Mutations in a minibinder designed against a Lactobacillales transcriptional repressor

The target was a transcriptional repressor from Lactobacillales.

Target sequence: MNHHANEHFEREFGRHSEDTQQTVDHIISELKKKRIRITEPRKAIITYMVNSHSHPTAEEIYEDLLPDNPGMSFATIYNNLDILIEHGYVHEMKFSGVTSRYDFLGHQHFHIMCEKCGKVTDFPARDLELLKEDAKTHTGYVVRAASVEMFGICPSCQKEDKGV

Starting binder sequence: DDDEELERLIARFEQARDDRELEEVFEELGQLFLRVLKRNGGKRGDPEVKRAQAAIEAFRAALRERRRQ

A model of the two together, with the target as the first chain:
């Protein structure tokens, strides 16, 4: 008999953009199981985050959603981001003196933020699975999510620093 | 002027006694941010825009702390 050891990695790793609606439906289903009411604004925010690859700020989410969601408020956005962070679907990238950016954790990759302009760039998470395996080996935890944040100066800001 | 409005919003936050008042202040701060952002041509890197964004984050952090008590 075949045994499926550690199904967590397979669930989170093998799904991509063709399943975007399935991902939204999964998140909604899981939140319903936790007795969290699914309102239209909450659904819109979940859908936005699942489809986002830009690491938006709350203000960007607000402006993008408001035309089709006229009852949207900043309080609603922040409350729902807090729910998604609490349940492990979103990571908040904080930076001193810069507004937080939000990353949907269905994608495993590294983030690097420019300390001058706040641009966030992704690059492949080739080693993130090795880090998760090391953490499991050393601590015994079932690792549910991981993110790596780096900080630096982007090429555009490097050119500005050098002048002409 | 927006600096005076920000000071008034801070004062209202400190005086607020229930969640509805806090949410109203939060929404007004968000609207202040949008005015500042639009006045600066949507440029999020401008110092004025960054100050308004920082104020939102400070209020959000204080709101979370107050609710946990």
């Amino acid at each position: 008999m075949n045994h499926h050891a550690n199904e967590h990695f397979e669930r989170e790793f093998g799904r991509h953009s063709e399943d975007t609606q399935q991902t939204v439906d999964h998140i909604i289903s899981e939140l319903k199981k936790k007795r969290i009411r699914i309102t239209e604004p909450r659904k819109a925010i979940i859908t936005y985050m699942v489809n986002s690859h830009s690491h938006p700020t709350a203000e960007e989410i607000y402006e993008d959603l408001l035309p089709d969601n006229p009852g949207m408020s900043f309080a609603t956005i922040y409350n729902n981001l807090d729910i998604l962070i609490e349940h492990g679907y979103v990571h908040e990238m904080k930076f001193s003196g810069v507004t937080s950016r939000y990353d949907f954790l269905g994608h495993q990759h590294f983030h690097i933020m420019c300390e001058k302009c706040g641009k966030v760039t992704d690059f492949p998470a080739r080693d993130l699975e090795l880090l998760k395996e090391d953490a499991k080996t050393h601590t015994g935890y079932v690792v549910r999510a991981a993110s790596v944040e780096m900080f630096g100066i982007c090429p555009s800001c490097q050119k500005e620093d050098k002048g002409v | 002027d927006d600096d005076e409005e920000l000071e008034r919003l801070i004062a209202r936050f400190e005086q607020a006694r229930d969640d509805r008042e806090l949410e109203e202040v939060f929404e007004e701060l968000g609207q202040l941010f949008l005015r500042v952002l639009k006045r600066n041509g949507g440029k999020r890197g401008d110092p004025e825009v960054k100050r308004a964004q920082a104020a939102i984050e400070a209020f959000r952090a204080a709101l979370r702390e107050r609710r946990r008590q």

All structures, and all gains, losses and neutral effects, were computed rather than measured.

The first design, F26E with E57Q, was predicted to reduce affinity for the target compared with the starting binder. It replaced an aromatic ring on binder helix 2 with an acid and removed a negative charge from helix 3. Neither binder could be placed reliably on the target, so contacts could not explain the decline.

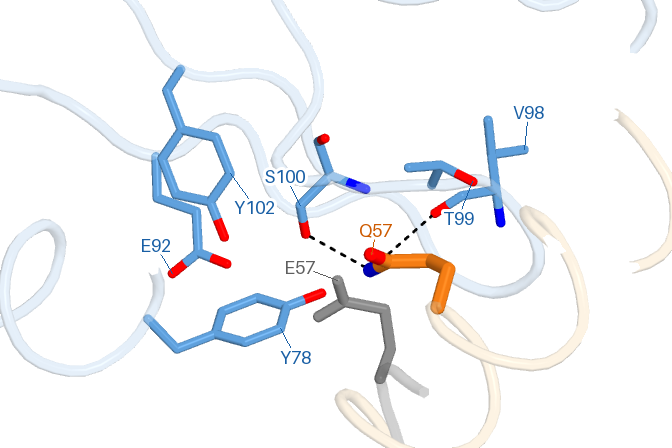
Binder mutation E57Q with target Y78, E92 and Y102, showing the old side chain in gray, the new one in orange and target residues in blue. Each close-up shows one of several predicted models, with close polar atoms joined by dashes; some don't hold up in repeat predictions, and the text doesn't count them.

The predicted outcome of E27I with Q31M, also made in the starting binder, was a loss of binding. Both mutations exchanged polar side chains on helix 2 for hydrophobic ones. The binding mode remained uncertain and offered no explanation, and the starting sequence was kept.

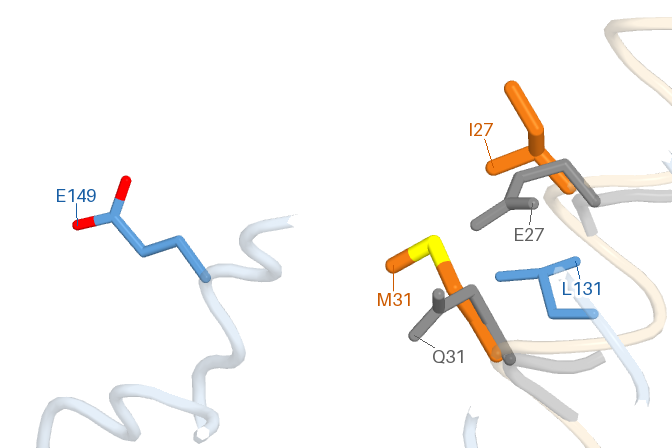
E27I and Q31M with target L131 and E149, the old binder overlaid on the new pose.

For the E27D and F33K variant, the computed strength of binding grew greatly. The binder now took up a well-defined position, with both new helix 2 residues at the interface. Binder D27 lay against target S73 and hydrogen-bonded to the backbone of target F74, while binder K33 formed a salt bridge with target E59 and a hydrogen bond with target T99. A short carboxylate is well suited to a backbone amide, and lysine complements an acid as phenylalanine cannot, so either mutation may have contributed. Both were carried forward in the new best design so far.

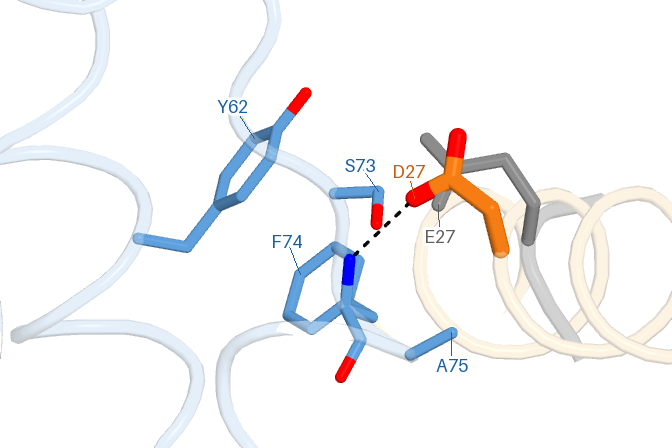
E27D with target Y62, S73, F74 and A75.

Per the model, adding G30I and L34Y probably impaired recognition of the target severely. On binder helix 2, G30 had only grazed target F74, and L34 had rested against target E59, Y62 and E63. The variant no longer had a dependable placement. Larger side chains may have crowded this face of the helix, although the two effects could not be separated.

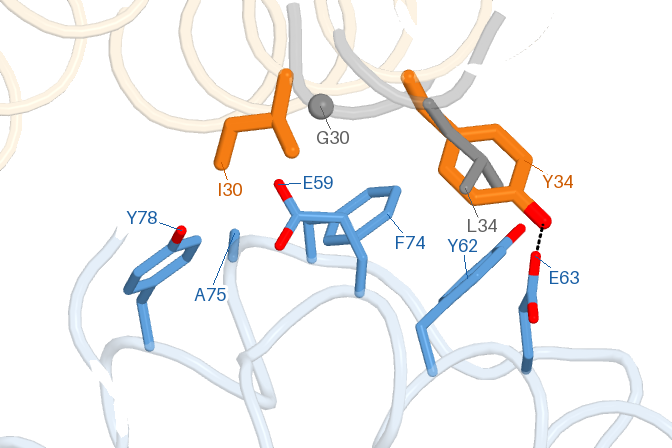
L34Y and G30I with target E59, Y62, E63 and F74.

R60K with R64F, compared with the best design so far, was predicted to reduce affinity. On binder helix 3, R60 had contacted target Y78, formed salt bridges with target D82 and E92, and hydrogen-bonded to target Y102. Lysine kept only the Y78 and E92 interactions. Binder F64 touched target Y78 and D82 but lacked the salt bridge that R64 had made with D82. Elsewhere, binder L63 met target N79, binder R67 traded its hydrogen bond to N79 for a salt bridge with target E86, and binder R68 paired with target D82. These gains apparently did not make up for removing two arginines from an acidic patch.

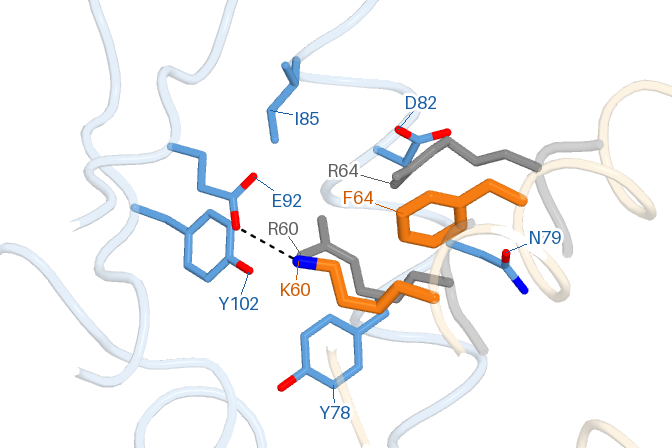
R60K and R64F with target Y78, D82, E92 and Y102.

The modelled outcome of F26V with D27L was a large loss of binding. Binder F26 had lain against target A75 and Y78, and binder D27 had bonded to the backbone of target F74. The variant could not be positioned with confidence. Valine has less reach than phenylalanine, and a leucine side chain cannot accept a hydrogen bond, so either mutation could have been responsible.

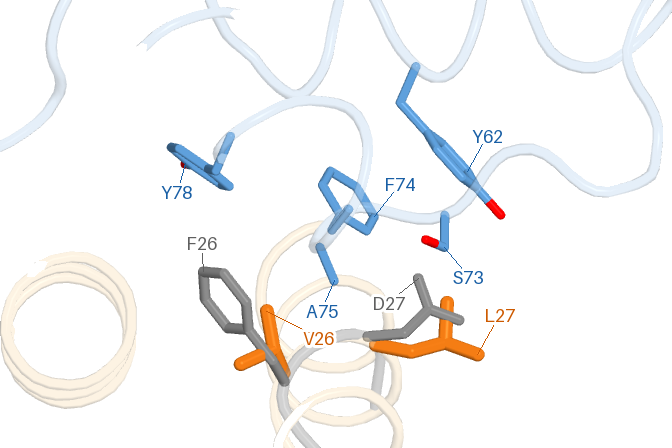
D27L and F26V with target S73, F74, A75 and Y78, the variant overlaid on the earlier design's pose.

For the D27P and L63Y variant, the predicted strength of binding shrank sharply. Binder D27 had engaged target S73 and F74, whereas L63 on binder helix 3 had made no consistent contact. No reliable binding mode remained. Proline removed the carboxylate and may have distorted helix 2, but an effect of the tyrosine could not be excluded.

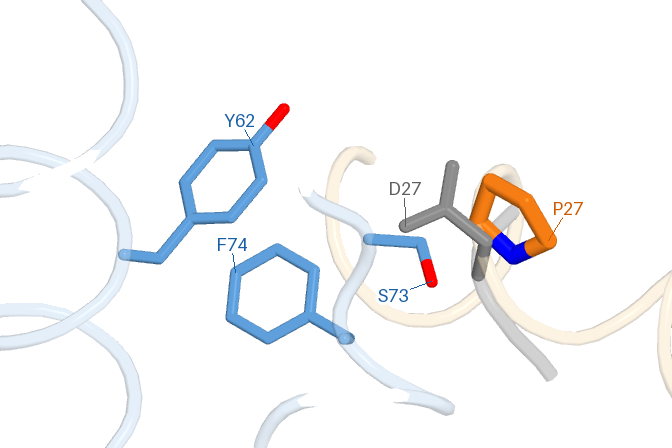
D27P with target Y62, S73 and F74, the variant overlaid on the earlier design's pose.

According to the model, E57R with R67Y probably impaired recognition of the target. Binder E57 had formed a salt bridge with target K94 while lying near the like charge of target E92. Arginine instead hydrogen-bonded to target S100 and the backbone of target F95 and V98. Farther along helix 3, binder R67 had hydrogen-bonded to target N79, but tyrosine found no stable partner. The new bonds to the target loop seemingly failed to offset the losses, and neither mutation was kept.

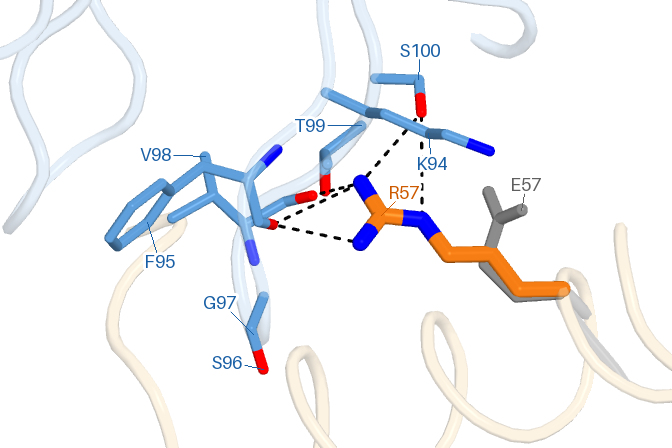
E57R with target K94, F95, V98 and S100, the old binder overlaid on the new pose.

K38H with K50I was predicted to roughly preserve the affinity of the best design so far. On binder helix 2, the salt bridge from K38 to target E63 became a hydrogen bond from histidine. On binder helix 3, I50 settled against target G97, which K50 had scarcely reached. The two effects may have been small or may have cancelled, and the design was not adopted.

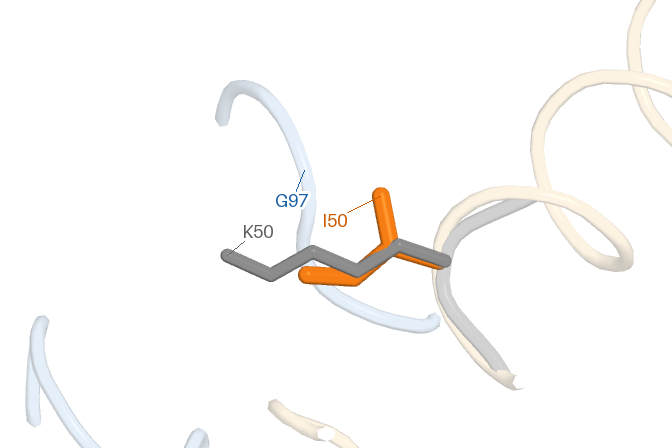
K50I with target G97, the old binder overlaid on the new pose.

The computed outcome of Q31F alone was a loss of binding. Q31, on binder helix 2, had both contacted target Y62 and hydrogen-bonded to it. Phenylalanine touched target Y62 and F74 but could not form that bond. This suggested that a polar partner for the target tyrosine was worth more here than added aromatic contact.

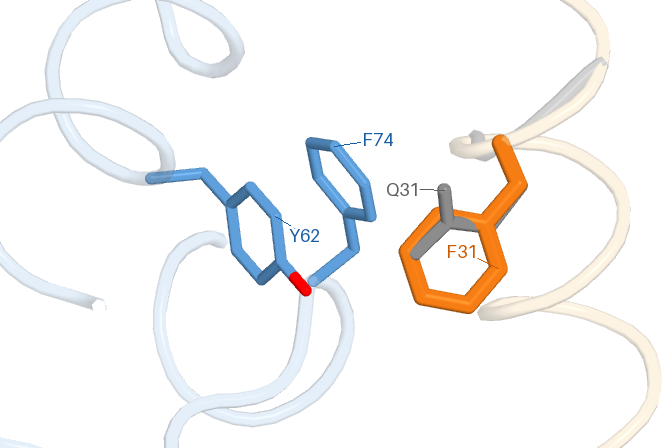
Q31F with target Y62 and F74, the old binder overlaid on the new pose.

For the F26W and R60W variant, the modelled strength of binding fell steeply. Binder F26 and R60 had both contacted target Y78, from different helices, and R60 had also bonded to target D82, E92 and Y102. With two tryptophans, the binder's position became uncertain. Crowding around target Y78 and loss of the arginine's charge were both plausible causes.

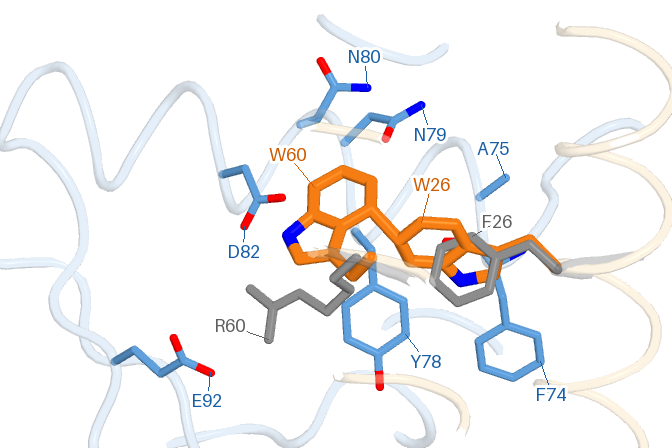
R60W and F26W with target A75, Y78, D82 and E92, the variant overlaid on the earlier design's pose.

Per the model, L34N alone probably weakened recognition of the target by a wide margin. Binder L34 had spanned target E59, Y62 and E63. Asparagine still touched E59 and gained a hydrogen bond to E63, but it lost the packing against Y62 and E63, and binder Q53 lost contact with target T99. Despite its acidic surroundings, this site appeared to favor an aliphatic side chain that could cover the tyrosine ring and the carbon portions of the glutamates. That reading also fitted the earlier design containing L34Y.

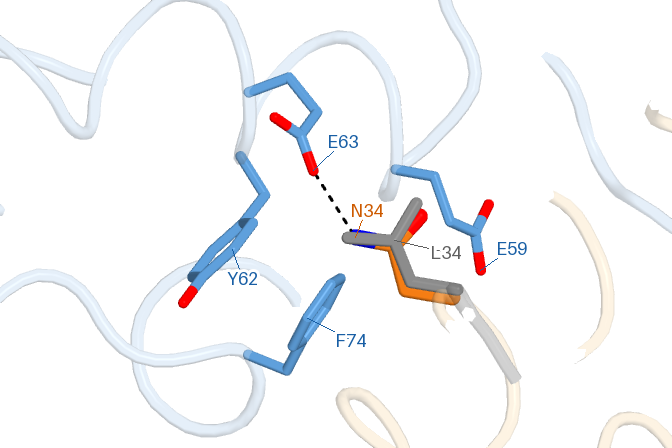
L34N with target E59, Y62, E63 and F74.

R44V, compared with the best design so far, was predicted to enhance affinity. R44, in the binder loop between helices 2 and 3, had touched target T99 while holding its positive charge near target R101. Valine contacted target V98 instead. Relief of charge repulsion was a likely reason for the gain, which came even though binder E57 lost its salt bridge with target K94. R44V was carried forward with E27D and F33K.

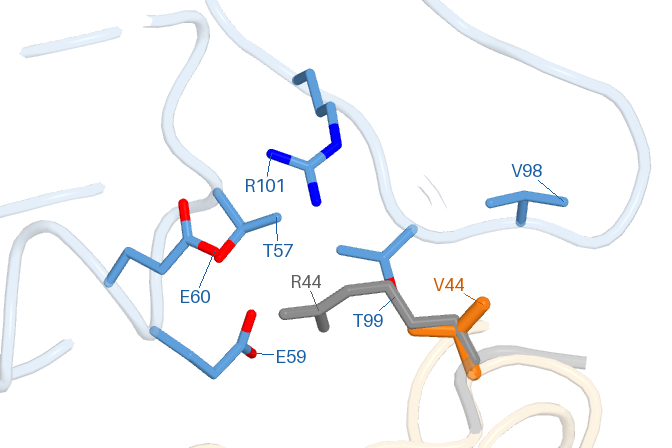
R44V with target V98, T99 and R101.

The predicted outcome of V44Y with F59M was a gain in binding. Where valine had touched target V98, binder Y44 lay against target T57 and T99 and hydrogen-bonded to T57. Position 59 on binder helix 3 had no persistent target contact before or after. Elsewhere, binder F26 reached target F74 and binder E57 regained its salt bridge with target K94, while binder E23 lost a hydrogen bond to target N79 and binder R64 lost its packing against target D82. Tyrosine plausibly helped by adding contact without restoring positive charge, but an indirect contribution from methionine remained possible. This became the best design so far.

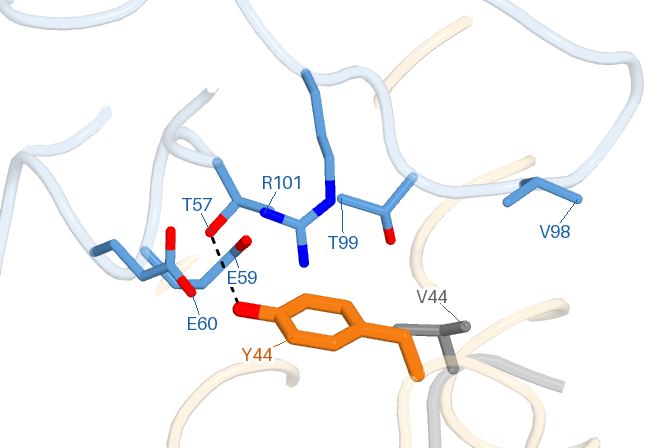
V44Y with target T57, V98, T99 and R101.

For the L37I and Q53L variant, the expected strength of binding shrank greatly. On binder helix 2, I37 touched target E59 just as leucine had. On binder helix 3, L53 kept the glutamine's contact with target T99 and added target V98, while binder Y44 lost its packing against target T57. These modest shifts did not readily explain so large a decline.

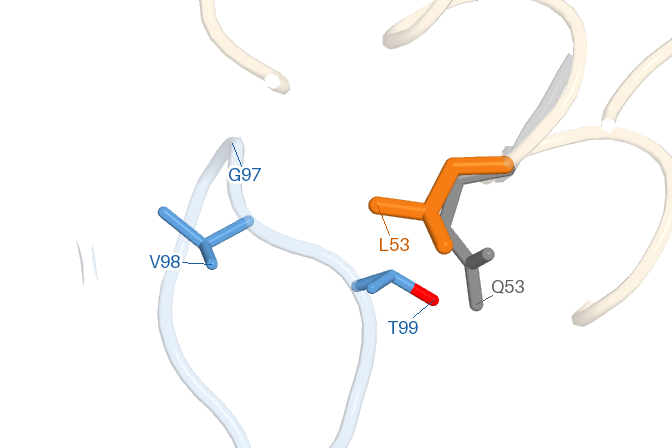
Q53L with target G97, V98 and T99, the old binder overlaid on the new pose.

In the model, G30M with Q53D probably caused a severe loss of target recognition. Binder M30 reached target E59, F74 and Y78, where glycine had only brushed F74, and binder D53 added a hydrogen bond to the existing contact with target T99. Hydrogen bonds also appeared from binder D27 to the backbone of target A75 and from binder Y44 to target E59, but binder I56 lost contact with target Y78. More contacts thus did not make a better design. Methionine may have crowded a close approach between the proteins, consistent with the design containing G30I, or the aspartate's charge may have been costly to bury.

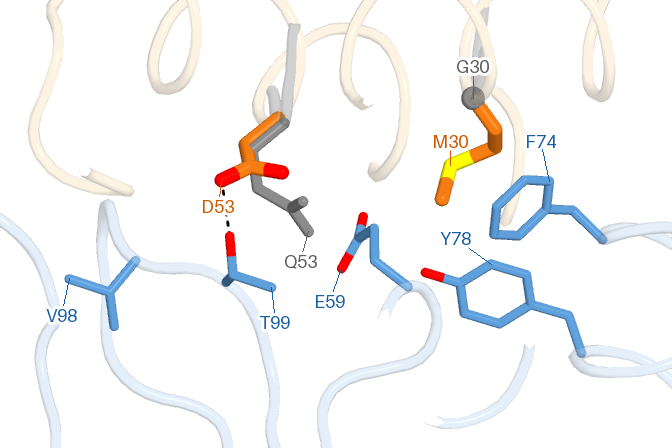
Q53D and G30M with target E59, F74, Y78 and T99, the old binder overlaid on the new pose.

F26L, compared with the best design so far, was predicted to leave affinity about the same. Leucine kept the contacts with target A75 and Y78 but lost the one with F74. Binder E23 and Y44 gained hydrogen bonds to target N79 and E59, respectively, and binder R64 again lay against target D82. An aromatic ring therefore seemed dispensable at binder position 26, but leucine offered no clear advantage and F26 was retained.

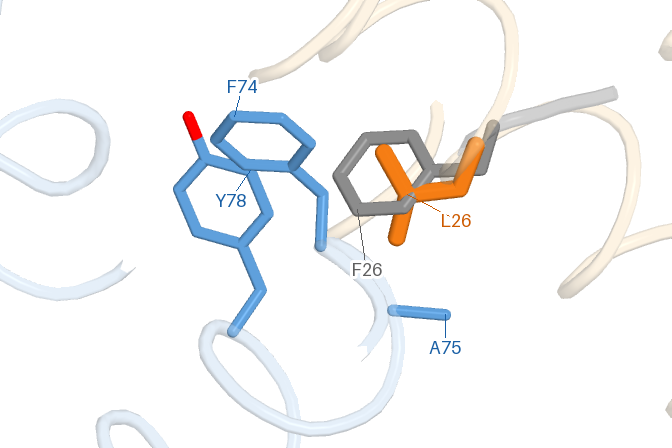
F26L with target F74, A75 and Y78.

The best design overall carried E27D, F33K, R44Y and F59M relative to the start. It was predicted to bind far better than the starting binder, and its interface was modelled with confidence.

Final binder sequence: DDDEELERLIARFEQARDDRELEEVFDELGQLKLRVLKRNGGKYGDPEVKRAQAAIEAMRAALRERRRQ

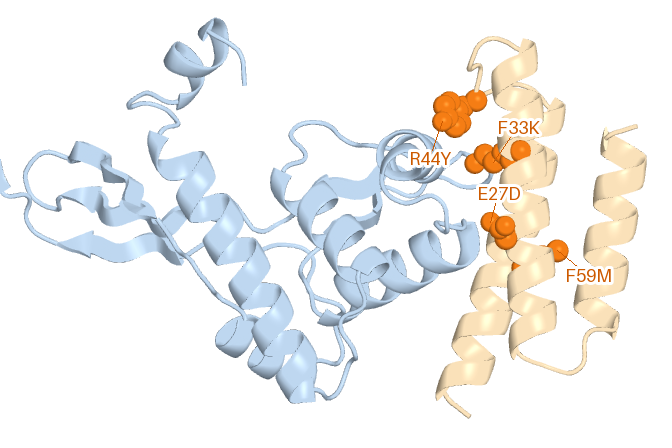
The whole final complex, with the target in pale blue, the binder in pale orange and the side chains that differ from the start as orange spheres.

Overall, the predictions favored an interface carried by binder helices 2 and 3 and the loop between them. On helix 2, they favored a short acid at position 27 for the backbone of target F74 and a lysine at 33 for target E59 and T99, a pair whose benefit was only seen jointly. Single mutations supported a hydrogen-bonding glutamine at binder position 31 and a leucine at 34, both against target Y62, and either phenylalanine or leucine at 26, against target A75 and Y78. Binder L37 and K38 completed this face at target E59 and E63. At binder loop position 44, an uncharged side chain was preferred, with tyrosine reaching target T57 and T99 in the best design. On helix 3, the favored arrangement had binder R60, R64 and R67 around target D82, with R60 also reaching target E92, while binder Q53, I56 and E57 met target T99, Y78 and K94, respectively.

The predictions most directly disfavored arginine at binder position 44 near target R101, asparagine at 34 and phenylalanine at 31. Less certainly, because these mutations came in pairs, they also argued against enlarging binder G30, placing nonpolar residues at 27, replacing the helix 3 arginines that faced the acidic patch, and combining L37I with Q53L.